Designing a small binder for a UPF0102 protein

A tryptophan sits on a strand of the UPF0102 protein CSA52_01955, from Pseudomonadota, where both its large ring and its backbone are within reach of a partner. That strand and a neighboring helix form the site for a 68-residue minibinder. All structures and outcomes here come from computer predictions, not from experiments.

The target, possibly one domain of the full protein: MRRKGQEAEGIAESFLIEAGLSPIKRNYYCKCGEIDLIMSDKESLVFVEVRFRNNTDHGTPLESITSSKQRKIIRAAKNYLTRYHLWDRQCRIDAIGIDKKKDGSLHFDWQKNAICE

The starting binder: MIEIKVLESTKDKGKERLVMEVTSNEDLAITLKAVFKNIKPIRDDVKEPMVIILDKNGNELSRVPIPQ

Predicted complex (target, then binder):
């Protein structure tokens, strides 16, 4: 099932670029999973899971990423490294949540190394 | 872990409106840079709008005019 949240990915990518990351690719798919954003942070590859909610009430926390979803993201990251011969690169998997509240405010939750084996 | 709140305010009234929140395990300086670069002008009818940055305890970290 492909993701449909181009707005969310754009907001996340813009925030991370201004935090110093460089974009590489959006929406990497393989049979085992998917990765929303692939970016770089200096010499490290950064795989990013983007979570988005719209029209929520103030104070509602973003949900944690399930163990099943985390495994799919890890598998997709490994697939990317294998396909492009990048095993020698340092990498990490980040999560960034974006919550667009009813009052119009944007809430970001960016956790570096959120997903690990 | 940082938690910051970003408010829009006007010099004339002091009515503050939350426009952004950020929670992150990134460095504060890097996070603030991303915040300032992602703040957009909010209202055409407000003279000298200000951005107020608060920490998780409500302490004011920064107060700056919004870039034109």
């Amino acid at each position: 099932m492909r993701r449909k949240g181009q707005e969310a990915e754009g907001i996340a990518e813009s925030f991370l670029i201004e935090a110093g990351l460089s974009p590489i690719k959006r929406n990497y798919y393989c049979k085992c999973g998917e990765i929303d954003l692939i970016m770089s942070d200096k010499e490290s590859l950064v795989f990013v899971e983007v979570r988005f909610r719209n029209n929520t009430d103030h104070g509602t926390p973003l949900e944690s990423i399930t163990s099943s979803k985390q495994r799919k993201i890890i598998r997709a990251a490994k697939n990317y490294l294998t396909r492009y011969h990048l095993w020698d690169r340092q990498c990490r998997i980040d999560a960034i949540g974006i919550d667009k509240k009813k009052d119009g405010s944007l809430h970001f939750d960016w956790q570096k190394n959120a997903i690990c084996e | 872990m940082i938690e910051i709140k970003v408010l829009e305010s006007t010099k004339d009234k002091g009515k503050e409106r939350l426009v952004m929140e950020v929670t992150s395990n990134e460095d504060l300086a890097i996070t603030l840079k991303a915040v300032f670069k992602n703040i957009k002008p909010i209202r055409d009818d407000v003279k000298e709008p200000m951005v107020i940055i608060l920490d998780k305890n409500g302490n004011e970290l920064s107060r700056v005019p919004i870039p034109q």

The binder's second strand pairs with the target's strand through backbone hydrogen bonds to Leu106, Phe108 and Trp110. The binder's first helix lies against the target's Phe15, Glu18 and Ala19. Each step alters the baseline, the best design so far, beginning with the starting binder. Changed residues always belong to the binder, and the partners they touch belong to the target.

The first step puts lysine in place of Met1 and tyrosine in place of Glu26. Both are loop residues: Met1 rests on Gln111, while Glu26 lies against Trp110 and forms a salt bridge with Lys112. The variant is predicted to bind far worse, and the model cannot place it reliably. Tyrosine cannot supply the negative charge that complements Lys112, which may matter, but either change could be responsible.

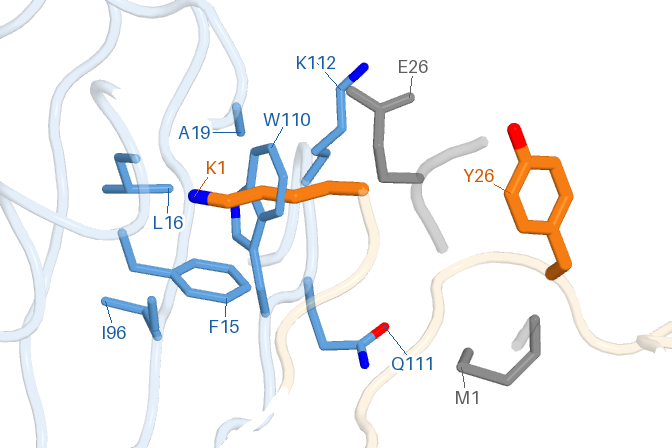
Lys1 and Tyr26 near the target's Trp110, Gln111 and Lys112, with old side chains in gray, new ones in orange and target residues in blue. Dashes in these pictures mark polar contacts in a single prediction; only those that persist from model to model count as bonds in the text.

Next come glycine in place of Val19 and threonine in place of Ser24, both on the pairing strand. Val19 makes a backbone hydrogen bond with Leu106, and Ser24 touches Trp110 and hydrogen-bonds to its backbone. The modelled interaction gets weaker. Thr24 keeps the serine's contacts, but Gly19 loses its bond and only grazes Ser105 and Leu106. Flexible glycine may let the strand fray, though the threonine could contribute too.

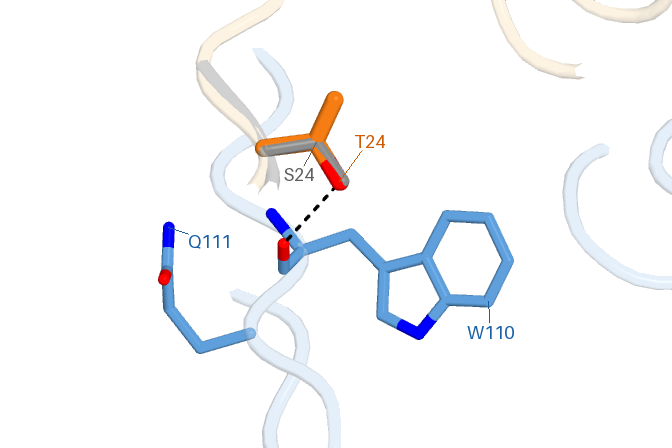
Threonine in place of Ser24, beside the target's Trp110 and Gln111.

Lysine in place of Ser24 then alters the same Trp110 contact on its own. The calculation strongly disfavors it and finds no dependable arrangement for the complex. A short hydroxyl side chain can reach the target's backbone at close quarters, and a long, charged one probably does not fit there.

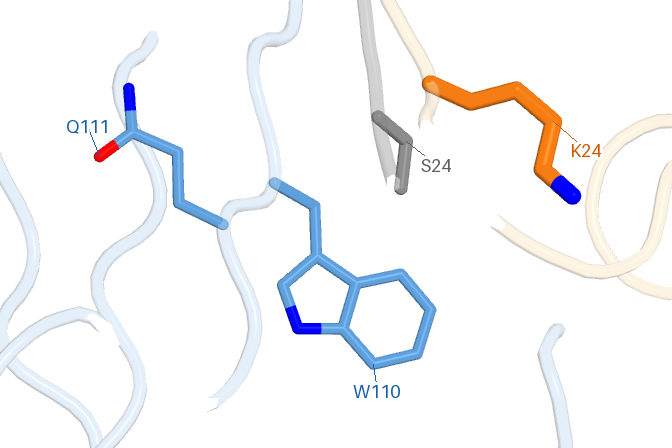
Lysine in place of Ser24, with the target's Trp110 and Gln111.

Leucine in place of Phe36 changes a helix residue with no lasting hold on the target. Predicted binding is about the same, so the baseline stays. Leu36 also stays clear of the target, which is probably why it matters little, although the binder's Thr23 slips off Asp109.

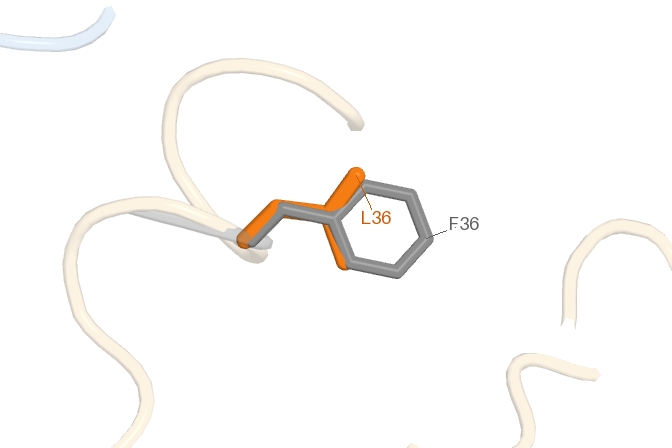
Leucine in place of Phe36, with no target residue near enough to show.

Back on the strand, aspartate goes in place of Met20, which lies against Phe108. This is predicted to diminish binding sharply, and no trustworthy complex emerges. Methionine offers the aromatic ring a flexible, greasy surface, whereas aspartate would probably have to shed water with no positive partner to compensate.

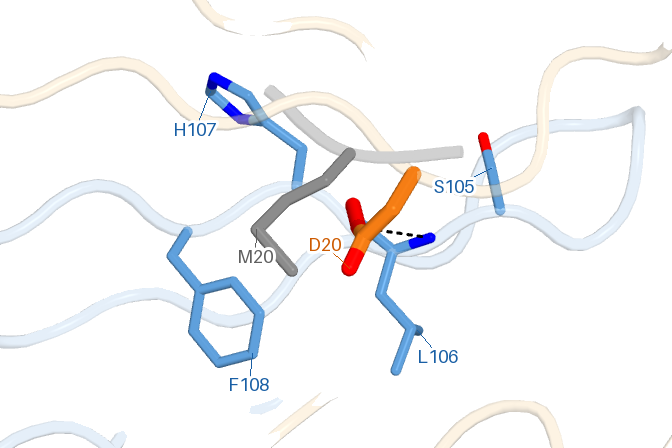
Aspartate in place of Met20, by the target's strand from Ser105 to Phe108.

The following step tries tyrosine in place of Lys37, a helix residue leaning on Glu18. The calculation has no real preference, and the lysine stays. Tyr37 leans on Glu18 too, and the binder's Asn38 gains a hydrogen bond to the backbone of Ser14. A positive charge seems unnecessary here, despite the acidic neighbor.

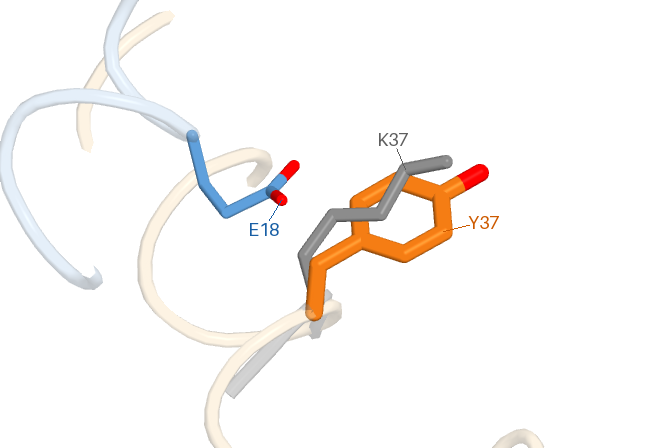
Tyrosine in place of Lys37, next to the target's Glu18.

Tyrosine in place of Lys37 returns, now with lysine in place of Val35, a helix residue that just brushes Phe15. The pair is predicted to bind much worse. The binder shifts, leaving Tyr37 without a regular partner and Lys35 only skimming Glu18. Its Glu21 finds a salt bridge with Lys101, but its Met1 leaves Gln111 and its Asn25 no longer rests on Lys112. Since the tyrosine alone is tolerated, suspicion falls on Lys35, whose charge may disturb how the helix packs.

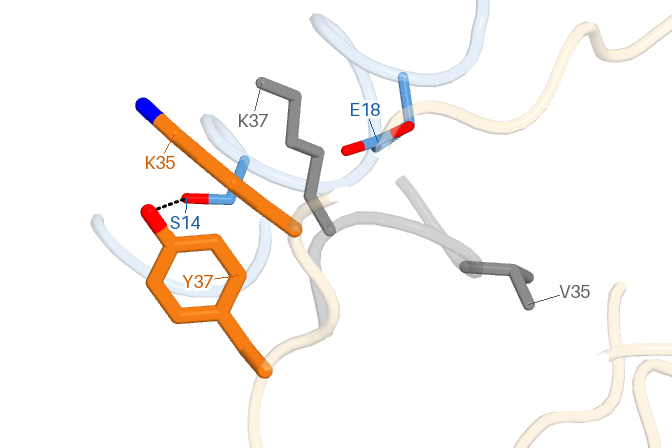
Lys35 and Tyr37 with the target's Ser14 and Glu18, the old binder overlaid on the new pose.

Glycine in place of Ala34 removes a methyl group nestled among Phe15, Glu18 and Ala19. The change is disfavored by the calculation. Gly34 hardly reaches those residues, and elsewhere the binder's Ile30 meets Trp110 while its Glu26 comes close to the like-charged Asp41. The methyl probably fills a small hollow, and glycine also tends to destabilize helices.

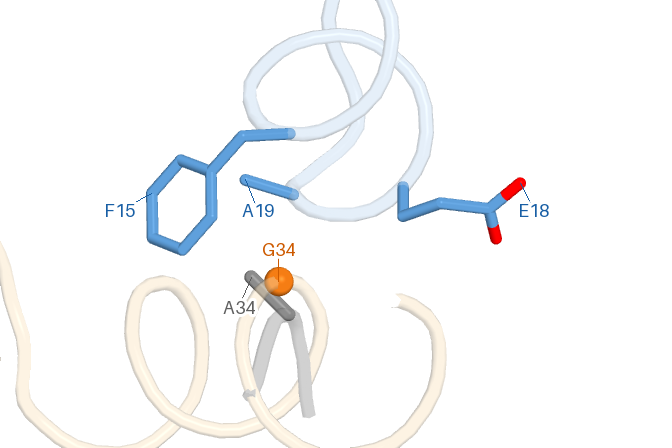
Glycine in place of Ala34, facing the target's Phe15, Glu18 and Ala19.

The next step combines serine in place of Thr23 with glutamine in place of Asn38. Thr23 pairs with the backbone of Phe108 and Trp110 and touches Asp109, while Asn38, on the helix, touches Phe15. The modelled interaction holds roughly steady, and neither change is kept. Those contacts all survive, with new hydrogen bonds from Ser23 to His107 and from Gln38 to Ser14. Such bonds may simply replace bonds to water, for little net gain.

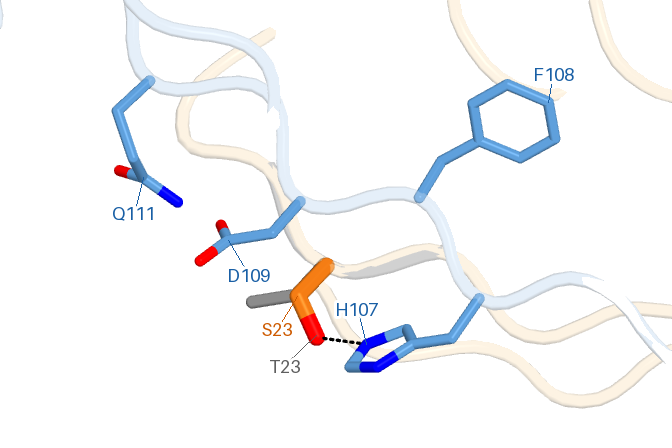
Serine in place of Thr23, with the target's His107, Phe108, Asp109 and Gln111.

On the helix, aspartate goes in place of Lys33, which only grazes Glu18, and leucine in place of Ala34, the residue among Phe15, Glu18 and Ala19. Predicted binding drops steeply. Asp33 has no stable partner, and Leu34 keeps Phe15 and Ala19 but trades Glu18 for Trp110. The binder's Ser24 no longer rests on Trp110, nor its Ile30 on Ala19. Leucine may wedge the surfaces apart, though a negative charge near Glu18 could also hurt.

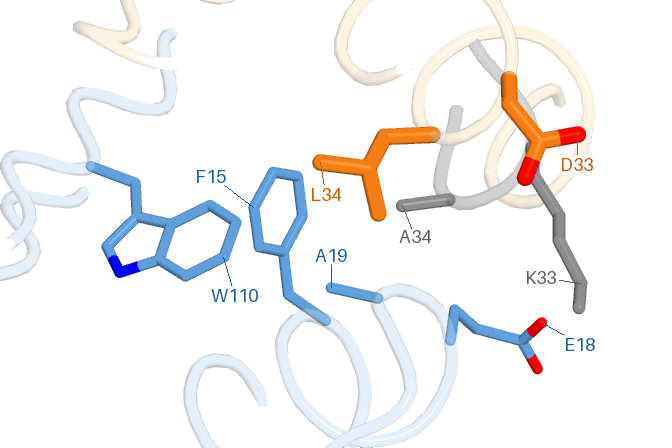
Asp33 and Leu34 near the target's Phe15, Glu18, Ala19 and Trp110.

Isoleucine in place of Ala34 alters that same helix contact alone. This design is predicted to bind worse. Ile34 retains the alanine's partners and adds Trp110, but the binder's Val22 loses Phe108 and its Asn38 loses Phe15. With both smaller and larger residues faring poorly, the space looks sized for alanine.

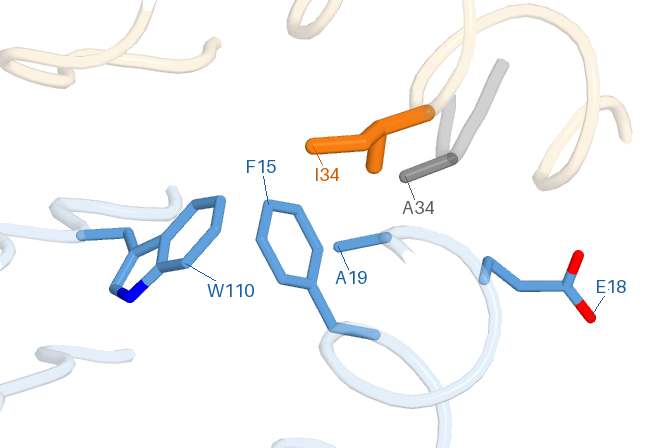
Isoleucine in place of Ala34, among the target's Phe15, Glu18, Ala19 and Trp110.

Then aspartate goes in place of Asn25 and serine in place of Asn38, the helix residue on Phe15. Asn25, in the loop after the strand, hydrogen-bonds to the backbone of Trp110 and Lys112 and lies against Gln111 and Lys112. The modelled interaction weakens. Asp25 preserves those contacts, but Ser38 scarcely reaches Phe15, and the binder's Ser24 stops packing against Trp110. Serine may be too short, or the new charge unwelcome; this step cannot separate them.

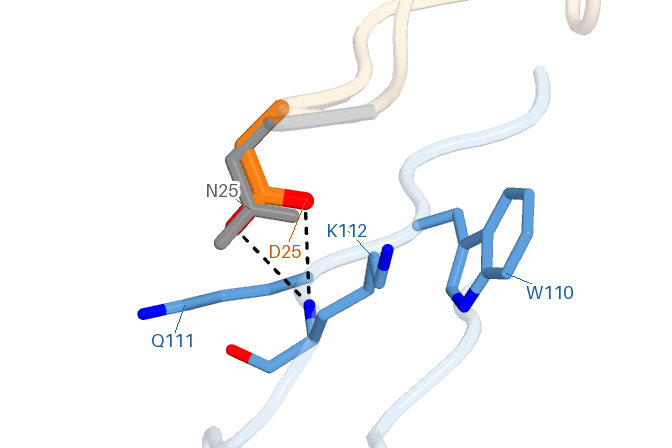
Aspartate in place of Asn25, beside the target's Trp110, Gln111 and Lys112.

Isoleucine in place of Leu18 comes with lysine in place of Met20. On the binder's strand, Leu18 lightly brushes His58, Ser105 and His107, and Met20 covers Phe108. The calculation heavily disfavors the pair and cannot settle on a binding position. The echo of the aspartate result suggests that position 20 tolerates neither charge, although Ile18 may share the blame.

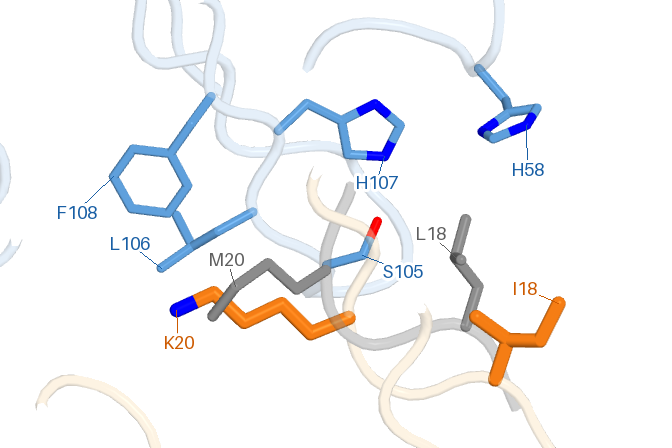
Ile18 and Lys20 near the target's His58 and its strand from Ser105 to Phe108.

Glutamine in place of Pro41 changes a helix residue with no consistent target contact. It is predicted to boost binding, and this variant becomes the baseline. Gln41 hydrogen-bonds to Glu18, while the binder's Met20 gains Phe15 and its Ile42 meets Leu106, though its Thr23 leaves Asp109. Proline lacks the backbone hydrogen that helices use for bonding, so replacing it may help the helix settle against the target as well as adding a polar contact.

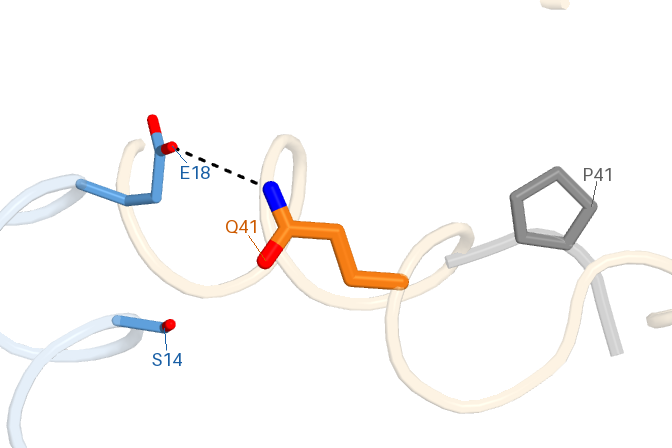
Glutamine in place of Pro41, with the target's Ser14 and Glu18 and the old binder overlaid on the new pose.

With Gln41 carried forward, proline goes in place of Lys13, a loop residue that does not engage the target. Predicted binding is essentially unchanged, and the lysine stays. Pro13 finds no partner either, and the loop apparently accommodates its rigidity.

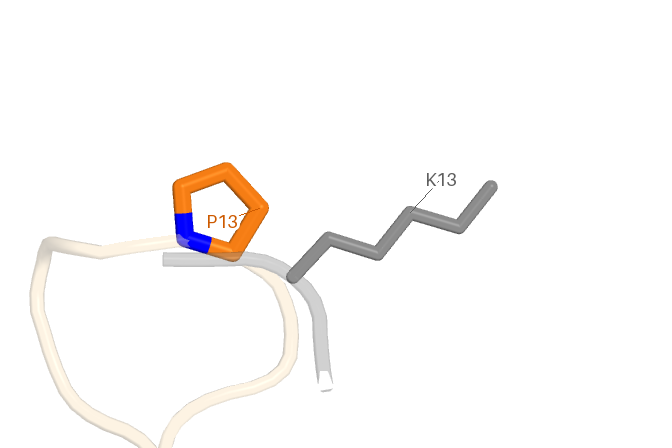
Proline in place of Lys13, with no target residue close enough to draw.

Threonine in place of Glu3, on the first strand, is joined by leucine in place of Phe36, on the helix. Neither original residue keeps contact with the target. The pair is favored by the calculation, and both enter the baseline. The new residues also stay off the target, and the binder's Glu21 loses its hydrogen bond to His107, so the contacts do not explain the gain. Threonine suits strands and might steady the fold. Leu36 alone made little difference on the earlier baseline, but Thr3 is untested without it.

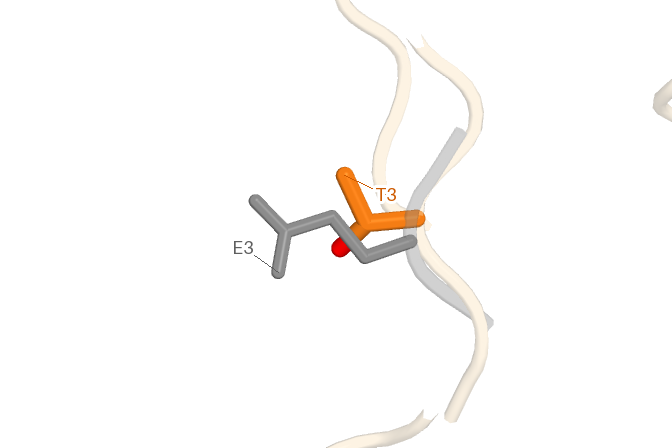
Threonine in place of Glu3, with no target residue in range.

The next step puts phenylalanine in place of Met20, which now touches both Phe15 and Phe108, and aspartate in place of Asn25, the loop residue running from Trp110 to Lys112. The variant is predicted to bind worse than the baseline. Phe20 keeps both rings and adds Leu106, but Asp25 holds only Lys112, and the binder's Met1 leaves Gln111. The rigid ring may nudge the strand out of line, or the aspartate, present in an earlier setback too, may be the cause.

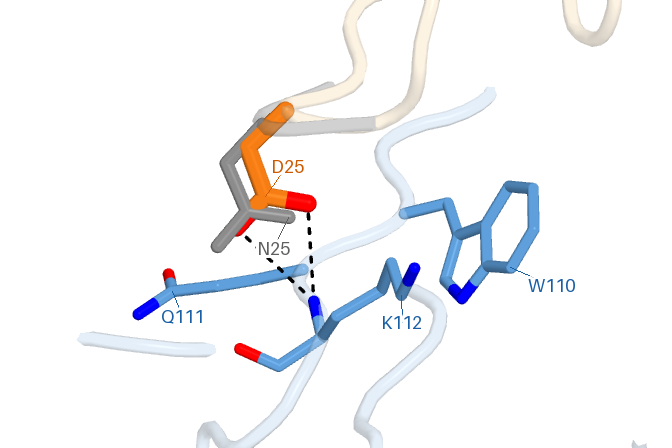
Aspartate in place of Asn25, shown with the target's Trp110, Gln111 and Lys112.

Methionine in place of Leu18 is paired with aspartate in place of Glu26. In this baseline Leu18 rests on Ser105, and Glu26 lies against Trp110, bridges to Lys112 and sits near the target's Asp41. The modelled interaction gets weaker, so neither is kept. Met18 adds His107, and Asp26 keeps the salt bridge and avoids Asp41 but loses Trp110. The binder's Ile30 also loses Ala19, and its Ala34 loses Glu18. Glutamate's extra length may be useful, though the changes cannot be judged separately.

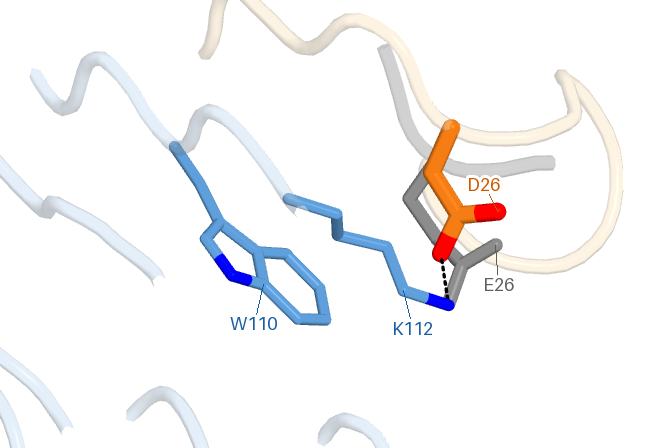
Aspartate in place of Glu26, beside the target's Trp110 and Lys112.

The best design overall carries Thr3, Leu36 and Gln41. It is predicted to bind better than the starting binder, and its interface is modelled with confidence.

Its sequence: MITIKVLESTKDKGKERLVMEVTSNEDLAITLKAVLKNIKQIRDDVKEPMVIILDKNGNELSRVPIPQ

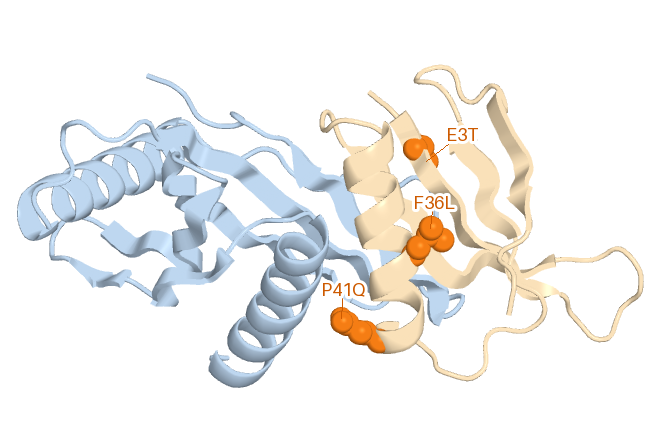
The final complex, with the target in pale blue, the binder in pale orange and the changed side chains as orange spheres.

For this target, the predictions favor a binder whose residues 19 to 25 pair with the backbone from Leu106 to Trp110, with nonpolar Met20 and Val22 covering the target's Phe15 and Phe108. They favor a small serine at binder position 24 against Trp110, alanine at 34 against the target's helix, and glutamine over proline at 41, within reach of the target's Glu18. On evidence from paired changes only, they also favor keeping the binder's Val19, Asn25 and Glu26, the last long enough to touch Trp110 while bridging to Lys112.

The calculation disfavors charge at binder position 20, lysine at 24 and probably at 35, and either glycine or bulk at 34. Extra contacts alone are a poor guide, since several variants gain them at the changed residue, lose others nearby and are predicted to bind worse.